Designing a minibinder against a bacterial maltose/galactoside acetyltransferase domain-containing protein

This site posed a mixed chemical problem: a strand with backbone groups available for hydrogen bonding, lined with aromatic side chains and bordered by arginines. A binder had to cover greasy surface while satisfying the polar groups it buried.

Target sequence: MLRTLLLYLIYWKEKFRLYKQVSFNGFTVVYAFRKSRICWGRNIVINSHSLSNLAGMHQRTILVARDGGKIRLGDNVSVSGTTIYALESVEIGDNTQIGVNTIIMDNDFHPLNITARRMNDRNAIRRKPVRIGNDCFIGMNVIICKGTVLGDRCIVGAGSVVCGVYPDDSVIIGNPAIRKR

Starting 66-residue binder: DEEEEEEFEEILEEVAELFAKGELSAAIIAFGGNVYFFTNDEEAFAEYFDLSEEEAKELFEEVREN

This is the structural model for those sequences.
């Protein structure tokens, strides 16, 4: 039975800093599993309602930190219909905007080894931190793979699949994504 | 709307089950213009709301009694 005491914390939304610090536009669910954390900057916008971003959003935003993983959203970050699923670390810098339907995972979700996958062996899931710098623009329908590091002021073209390390001021496009500048 | 209200209730049941299994540290649900925060961890509560240890204990006790 869920403790009913925890539910009362929710209705005092004007007393809690998180409510004042994050704008949730639409039905949104955020999970922090045991030993995991999600850390919030200020003035964050989370778009989940299909019309809260008119660029063609087709799912609500999903934020999940699991297996001791951490998600850190810097100040003034916006996401729309975005999935962030962290098993180790996903860090997004200040003023970065994430386009609609983009997926960011610091892991493979399942083991690549057949036997480990059959056994649902979570310890065999490959994972590597993802870091996106400040003032980046990530286009719509982008996939950010485990181990990706983007410097500050990067631009990622819509539909890109990004795996790798890119310096500040990069323009990154394609699948597999290639640095254009 | 009615479909989202049904989904909200289903998610509440799922959250309760995950907490009962000891699998969640915290959950946040934004629905109907409200933000619902669930936790059974005083430290997670303080960290999520950026409260001092003292403030967190005070609020946690206040909610418990209501």
């Amino acid at each position: 039975m869920l403790r009913t005491l925890l539910l009362y914390l929710i209705y005092w939304k004007e007393k809690f800093r998180l409510y004042k610090q994050v704008s949730f536009n639409g039905f949104t669910v955020v999970y922090a599993f045991r030993k995991s954390r999600i850390c919030w900057g200020r003035n964050i916008v989370i778009n989940s309602h299909s019309l809260s971003n008119l660029a063609g959003m087709h799912q609500r935003t999903i934020l999940v930190a699991r297996d001791g993983g951490k998600i850190r959203l810097g100040d003034n970050v916006s996401v729309s219909g975005t999935t962030i699923y962290a098993l180790e670390s996903v860090e997004i810098g200040d003023n970065t905007q994430i386009g609609v339907n983009t997926i960011i995972m610091d892991n493979d979700f399942h083991p690549l080894n057949i036997t480990a996958r059959r056994m649902n062996d979570r310890n065999a899931i490959r994972r590597k931190p993802v870091r996106i710098g400040n003032d980046c623009f990530i286009g719509m329908n982008v996939i950010i793979c485990k181990g990706t590091v983007l410097g500050d002021r990067c631009i990622v073209g819509a539909g890109s699949v990004v795996c790798g390390v890119y310096p500040d001021d990069s323009v990154i496009i394609g699948n597999p994504a290639i640095r254009k500048r | 709307d009615e479909e989202e209200e049904e989904e909200f209730e289903e998610i509440l049941e799922e959250v309760a089950e995950l907490f009962a299994k000891g699998e969640l540290s915290a959950a946040i649900i934004a629905f109907g213009g409200n933000v619902y925060f669930f936790t059974n961890d005083e430290e997670a509560f303080a960290e999520y709301f950026d409260l001092s240890e003292e403030e967190a204990k005070e609020l946690f006790e206040e909610v418990r009694e209501n």

All structures were computed, as was every verdict on whether a swap helped, hurt or preserved binding; nothing was measured. Each design was compared with the parent sequence, meaning the best so far. Residues belong to the binder unless assigned to the target.

1. Tyr48Phe/Phe49Glu altered the second helix, where Tyr48 touched target Trp40 and hydrogen-bonded to the backbone of target Ile38, and Phe49 rested against target Phe16. The pair was predicted to be neutral. Phe48 traded the hydrogen bond for wider nonpolar contact, while Glu49 still met target Phe16 and bonded to the backbone of target Leu18, so the changes may have balanced.

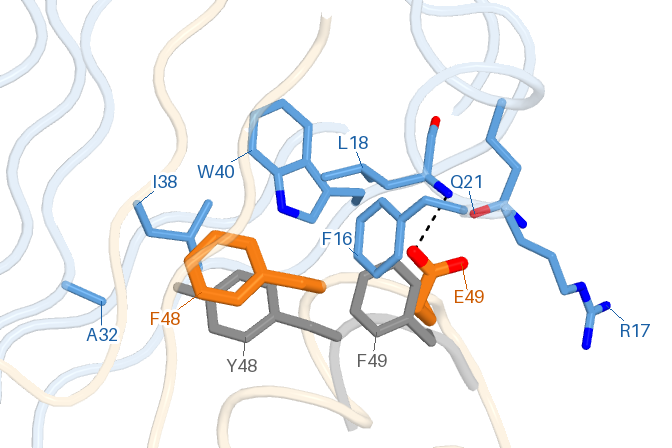
Tyr48Phe/Phe49Glu near target Phe16, Leu18, Ile38 and Trp40, with old side chains gray, new ones orange and target residues blue. Only one of the repeated predictions is pictured each time, with dashes for its possible hydrogen bonds; the text goes by what most predictions agree on, which may be fewer bonds.

2. Phe8Met/Ala27His replaced a first-helix ring lying against target Phe27 and a first-strand methyl touching target Tyr31. Predicted affinity was far lower. No reliable binding arrangement emerged; histidine may have crowded the strand, or methionine may have replaced the ring poorly.

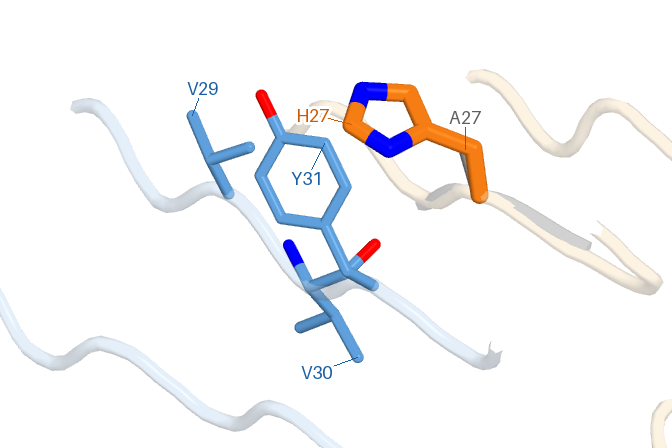
Ala27His beside target Val29, Val30 and Tyr31.

3. Asn40Thr/Ala44Lys changed a loop residue with no persistent target contact and a second-helix residue that grazed target Arg37. The prediction was essentially unchanged. The binder shifted, Thr40 met target Leu5, and Lys44 found no lasting partner. New contacts along the first strand perhaps offset those lost elsewhere.

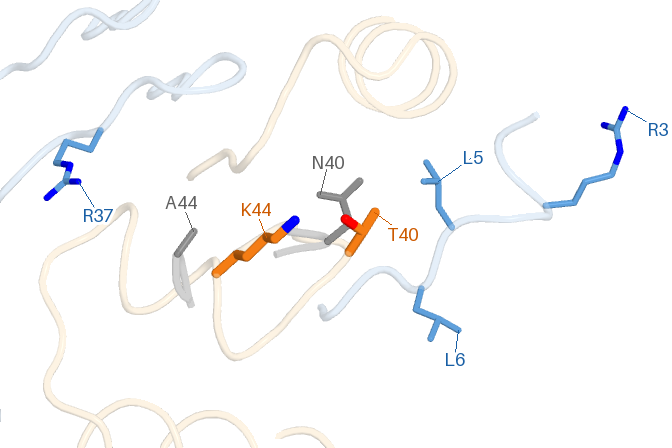
Asn40Thr/Ala44Lys with target Leu5, Leu6 and Arg37.

4. Phe8Ile/Leu24Phe altered the ring against target Phe27 and a loop leucine touching target Tyr31 and Phe33. The result was a large predicted loss. The complex could not be modelled with confidence, although both replacements were hydrophobic, suggesting that shape mattered at one or both positions.

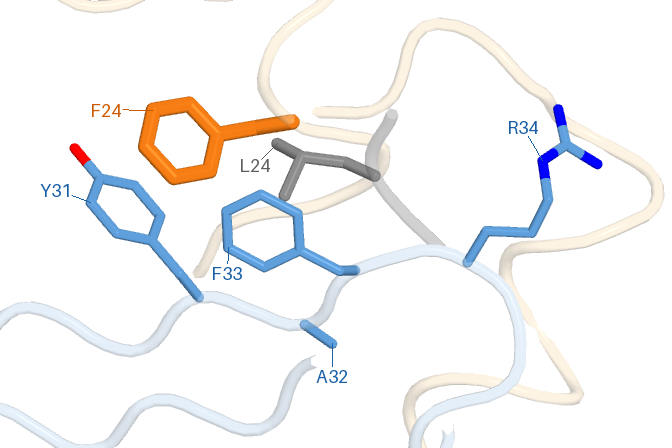
Leu24Phe near target Tyr31 and Phe33.

5. Leu24Asn/Ala30Leu changed that same leucine and a strand alanine that touched target Phe24 and paired with the backbone of target Thr28. This design came out far behind in the prediction. Its placement was uncertain; a polar amide between aromatic rings or excess bulk at position 30 could have been responsible.

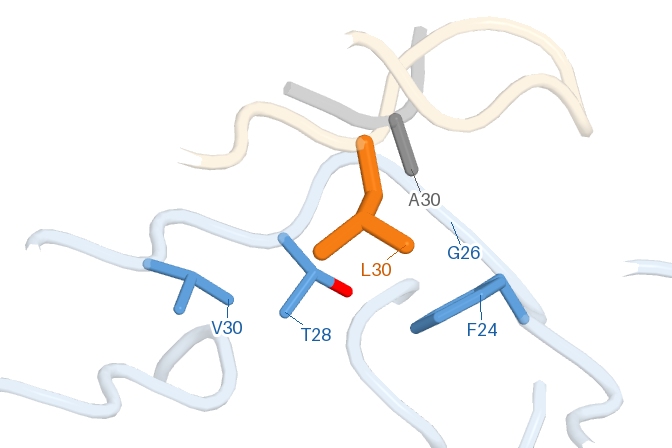
Ala30Leu near target Phe24, Thr28 and Val30.

6. Leu18Glu/Ile29Gln replaced a first-helix contact with target Tyr31 and a strand residue that brushed target Phe27 and Thr28. The swaps were predicted to be strongly deleterious. No dependable complex formed in the model, possibly because polar groups suited this aromatic surface, or the binder's own core, poorly.

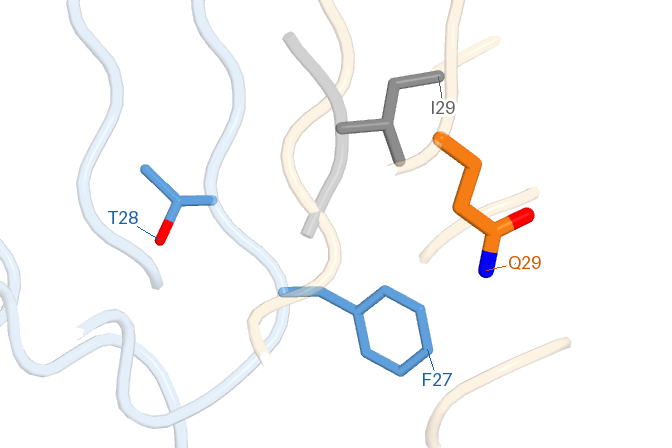
Ile29Gln beside target Phe27 and Thr28.

7. Phe49Gln/Val63Ala changed the ring against target Phe16 and a third-helix valine at the fringe of target Tyr8. Predicted affinity stayed about level. Both replacements kept those contacts, suggesting, as in design 1, that position 49 did not require an aromatic ring.

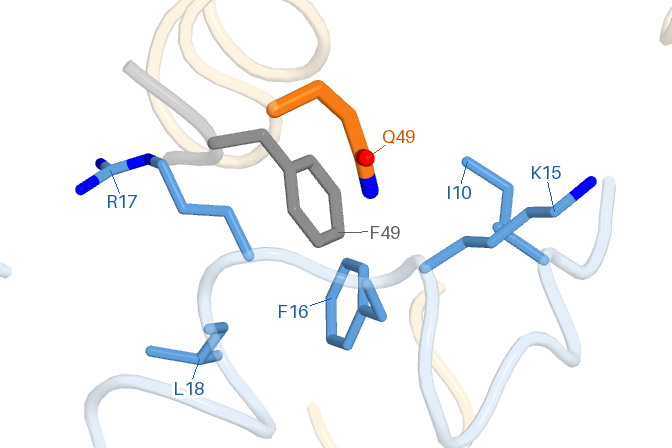
Phe49Gln near target Lys15, Phe16 and Arg17.

8. Leu18Lys/Ile29Asn revisited the leucine on target Tyr31 and the isoleucine skirting target Phe27 and Thr28. A large predicted loss followed. Again the binder could not be placed reliably. Since either charge at position 18 had fared badly alongside an amide at 29, lost hydrophobic character seemed the likelier cause.

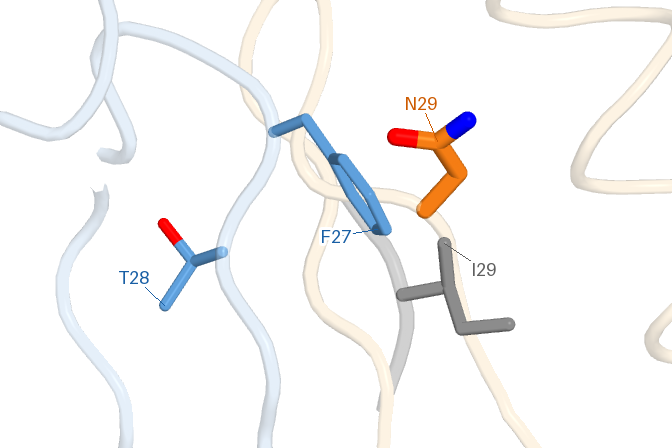
Ile29Asn beside target Phe27 and Thr28.

9. Glu4Leu/Ile28Leu altered a first-helix contact with target Phe27 and a strand residue touching target Leu18, Val30 and Trp40. The design drew level in the prediction. Leu4 made only glancing contact, while Leu28 touched target Phe24 and Val30 and kept its backbone pairing with the latter, which probably preserved the fit.

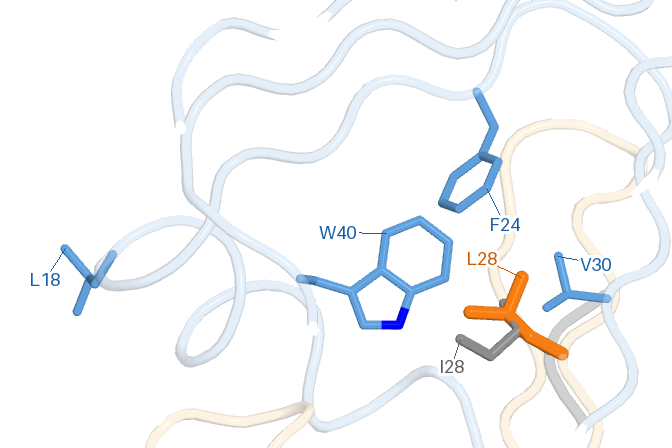
Ile28Leu among target Leu18, Phe24, Val30 and Trp40.

10. Ala26Val/Phe49Met changed a strand residue paired with the backbone of target Ala32 and the ring on target Phe16. Predicted affinity was higher, and this became the parent sequence. Val26 kept the pairing, Met49 reached target Trp12, Lys15 and Phe16, and Ile29 and Ala30 gained contacts along the target strand. Valine's preference for strands and methionine's flexible nonpolar reach could each have helped.

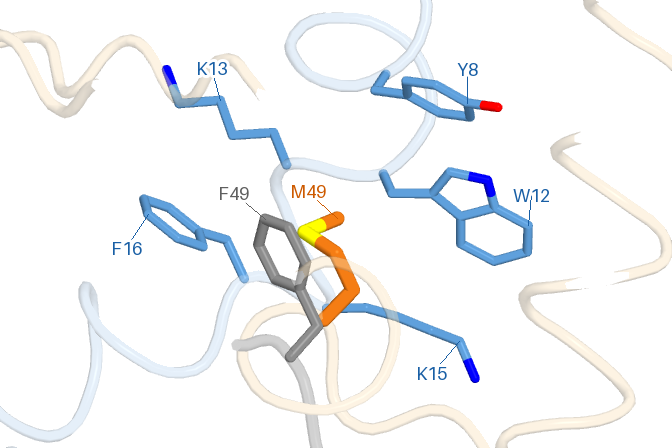
Phe49Met near target Trp12, Lys15 and Phe16, with the old binder overlaid on the new pose.

11. Ile28Trp/Val35Ala replaced the isoleucine on target Val30 and a second-strand valine touching target Phe16, Tyr19 and Phe24. The pair was predicted to be deleterious. Trp28 additionally reached target Ala32, Ile38 and Trp40, but Ala35 retained only target Phe24, and the binder shifted. The large indole may have displaced the strand, or alanine left too little packing.

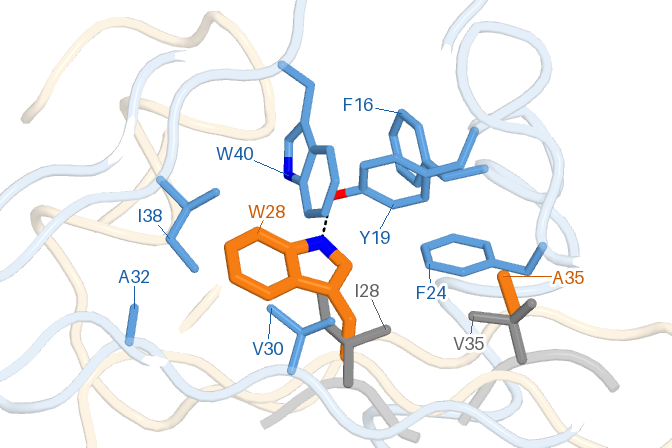
Ile28Trp/Val35Ala among target Phe16, Phe24, Val30 and Trp40.

12. Phe8Leu/Glu23Asp changed the ring on target Phe27 and a loop glutamate that touched target Phe33, bonded to the backbone of target Arg34 and formed a salt bridge with target Arg66. The design came out behind in the prediction. Leu8 still met target Phe27, but the binder moved and Asp23 lacked the salt bridge, plausibly because it was a methylene shorter.

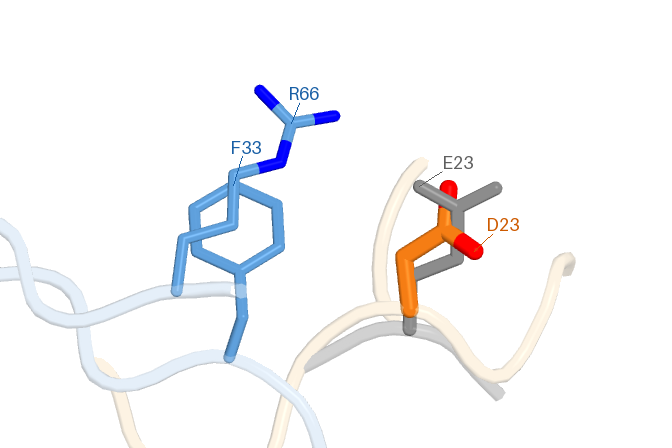
Glu23Asp near target Phe33 and Arg66.

13. Glu14Pro/Glu23Asp altered a first-helix residue in light contact with target Tyr31, along with the glutamate bridging to target Arg66. Predicted affinity fell sharply. The salt bridge was again absent, Pro14 made no lasting contact, and Ile11 left target Phe27 as the binder shifted. Proline, lacking an amide hydrogen, probably disturbed the helix.

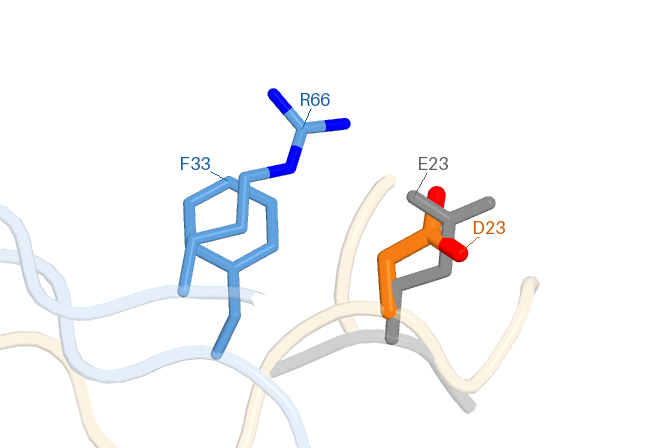
Glu23Asp with target Phe33 and Arg66.

14. Phe45Leu/Val63Leu replaced a second-helix contact with target Trp12 and a third-helix contact with target Tyr8. The pair brought a predicted gain and was carried into the parent sequence. Neither leucine touched the target persistently, although Asp50 gained contact with target Arg17. The contacts did not explain the result; leucine's preference for helices may have steadied the fold.

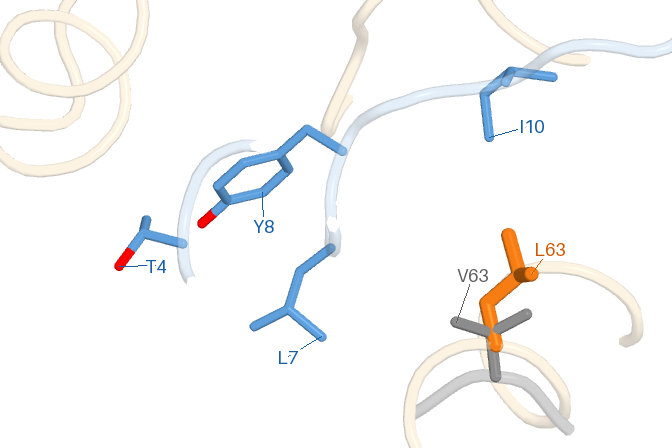
Val63Leu near target Leu7, Tyr8 and Ile10.

15. Ala16Tyr/Ala30Thr changed a first-helix residue without steady target contact and the strand alanine against target Phe24 and Thr28. The swaps were predicted to be neutral. Tyr16 stayed unengaged, while Thr30 kept the backbone pairing and added hydrogen bonds to target Gly26 and Thr28. These may only have offset losses elsewhere, including Val35's contact with target Phe24.

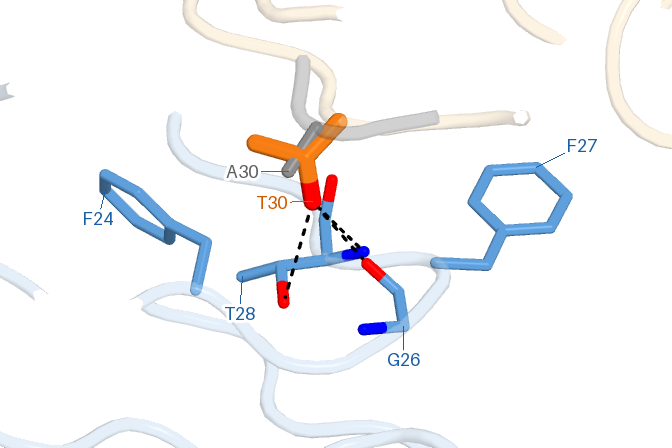
Ala30Thr near target Phe24, Gly26 and Thr28.

16. Leu24Met/Tyr48Phe altered the leucine against target Tyr31 and Phe33 and the tyrosine, which by now touched target Phe16, Leu18 and Trp40 and hydrogen-bonded to target Arg17, Ile38 and Trp40. The predicted loss was large. Met24 kept both aromatic partners, but neighboring Glu23 lost its salt bridge, and Phe48 lost the hydrogen bonds. Because design 1 had tolerated Phe48, either Met24 was costly or the tyrosine mattered more in this background.

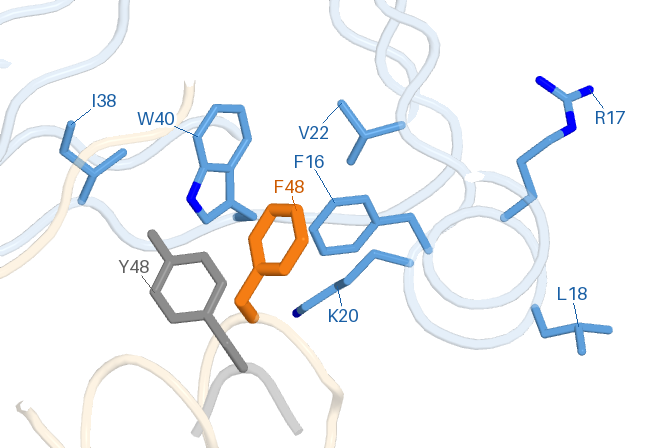
Tyr48Phe among target Phe16, Arg17, Ile38 and Trp40.

17. Glu7Pro/Leu12Tyr replaced a first-helix glutamate that touched target Phe27 and formed a salt bridge with target Arg60, plus a leucine without regular target contact. Predicted affinity was lower. Pro7 held neither contact, Tyr12 merely brushed target Leu5, and Phe8 left target Phe27. Loss of the charge pair and distortion of the helix were both plausible causes.

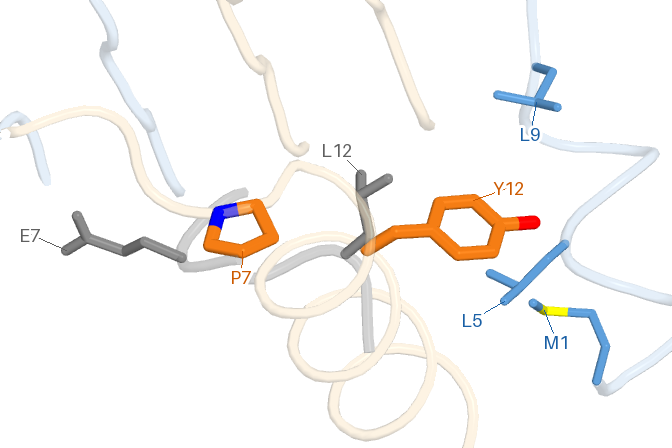
Glu7Pro/Leu12Tyr near target Met1, Leu5 and Leu9, with the old binder overlaid on the new pose.

Design 14 was the best overall. Carrying Ala26Val/Phe45Leu/Phe49Met/Val63Leu, it came out far ahead of the start in the prediction, with a confidently modelled interface.

Final binder: DEEEEEEFEEILEEVAELFAKGELSVAIIAFGGNVYFFTNDEEALAEYMDLSEEEAKELFEELREN

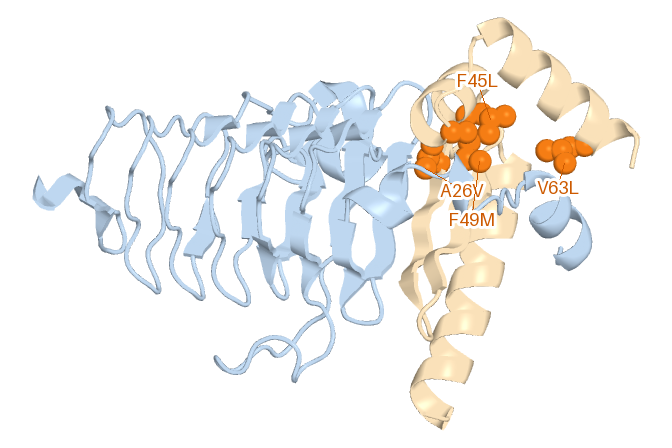
The final complex, with the target pale blue, the binder pale orange and side chains that differ from the start as orange spheres.

The predictions favored a binder whose residues 23 to 30 paired with the target backbone from Thr28 to Arg34, with compact side chains: valine at 26, alanine at 27, isoleucine or leucine at 28, and alanine or threonine at 30. They favored hydrophobic cover for the adjoining rings, with Phe8, Ile11 and Phe31 on target Phe27, and Val15, Leu18 and Leu24 on target Tyr31 or Phe33, beside Ile29 on target Val29. Around target Phe16, the preferred set was Val35, Tyr48, which also reached target Trp40, and a flexible Met49. Glutamates at 7 and 23 paired with target Arg60 and Arg66, and leucines at 45 and 63 may have supported the fold.

The predictions disfavored prolines in the first helix, a shorter acid at 23, polar residues at 18 and 29 together, bulky additions to the pairing strand, and the replacements tried for Phe8 and Leu24. Every swap was tested with a partner, so these preferences remained inferences about individual positions.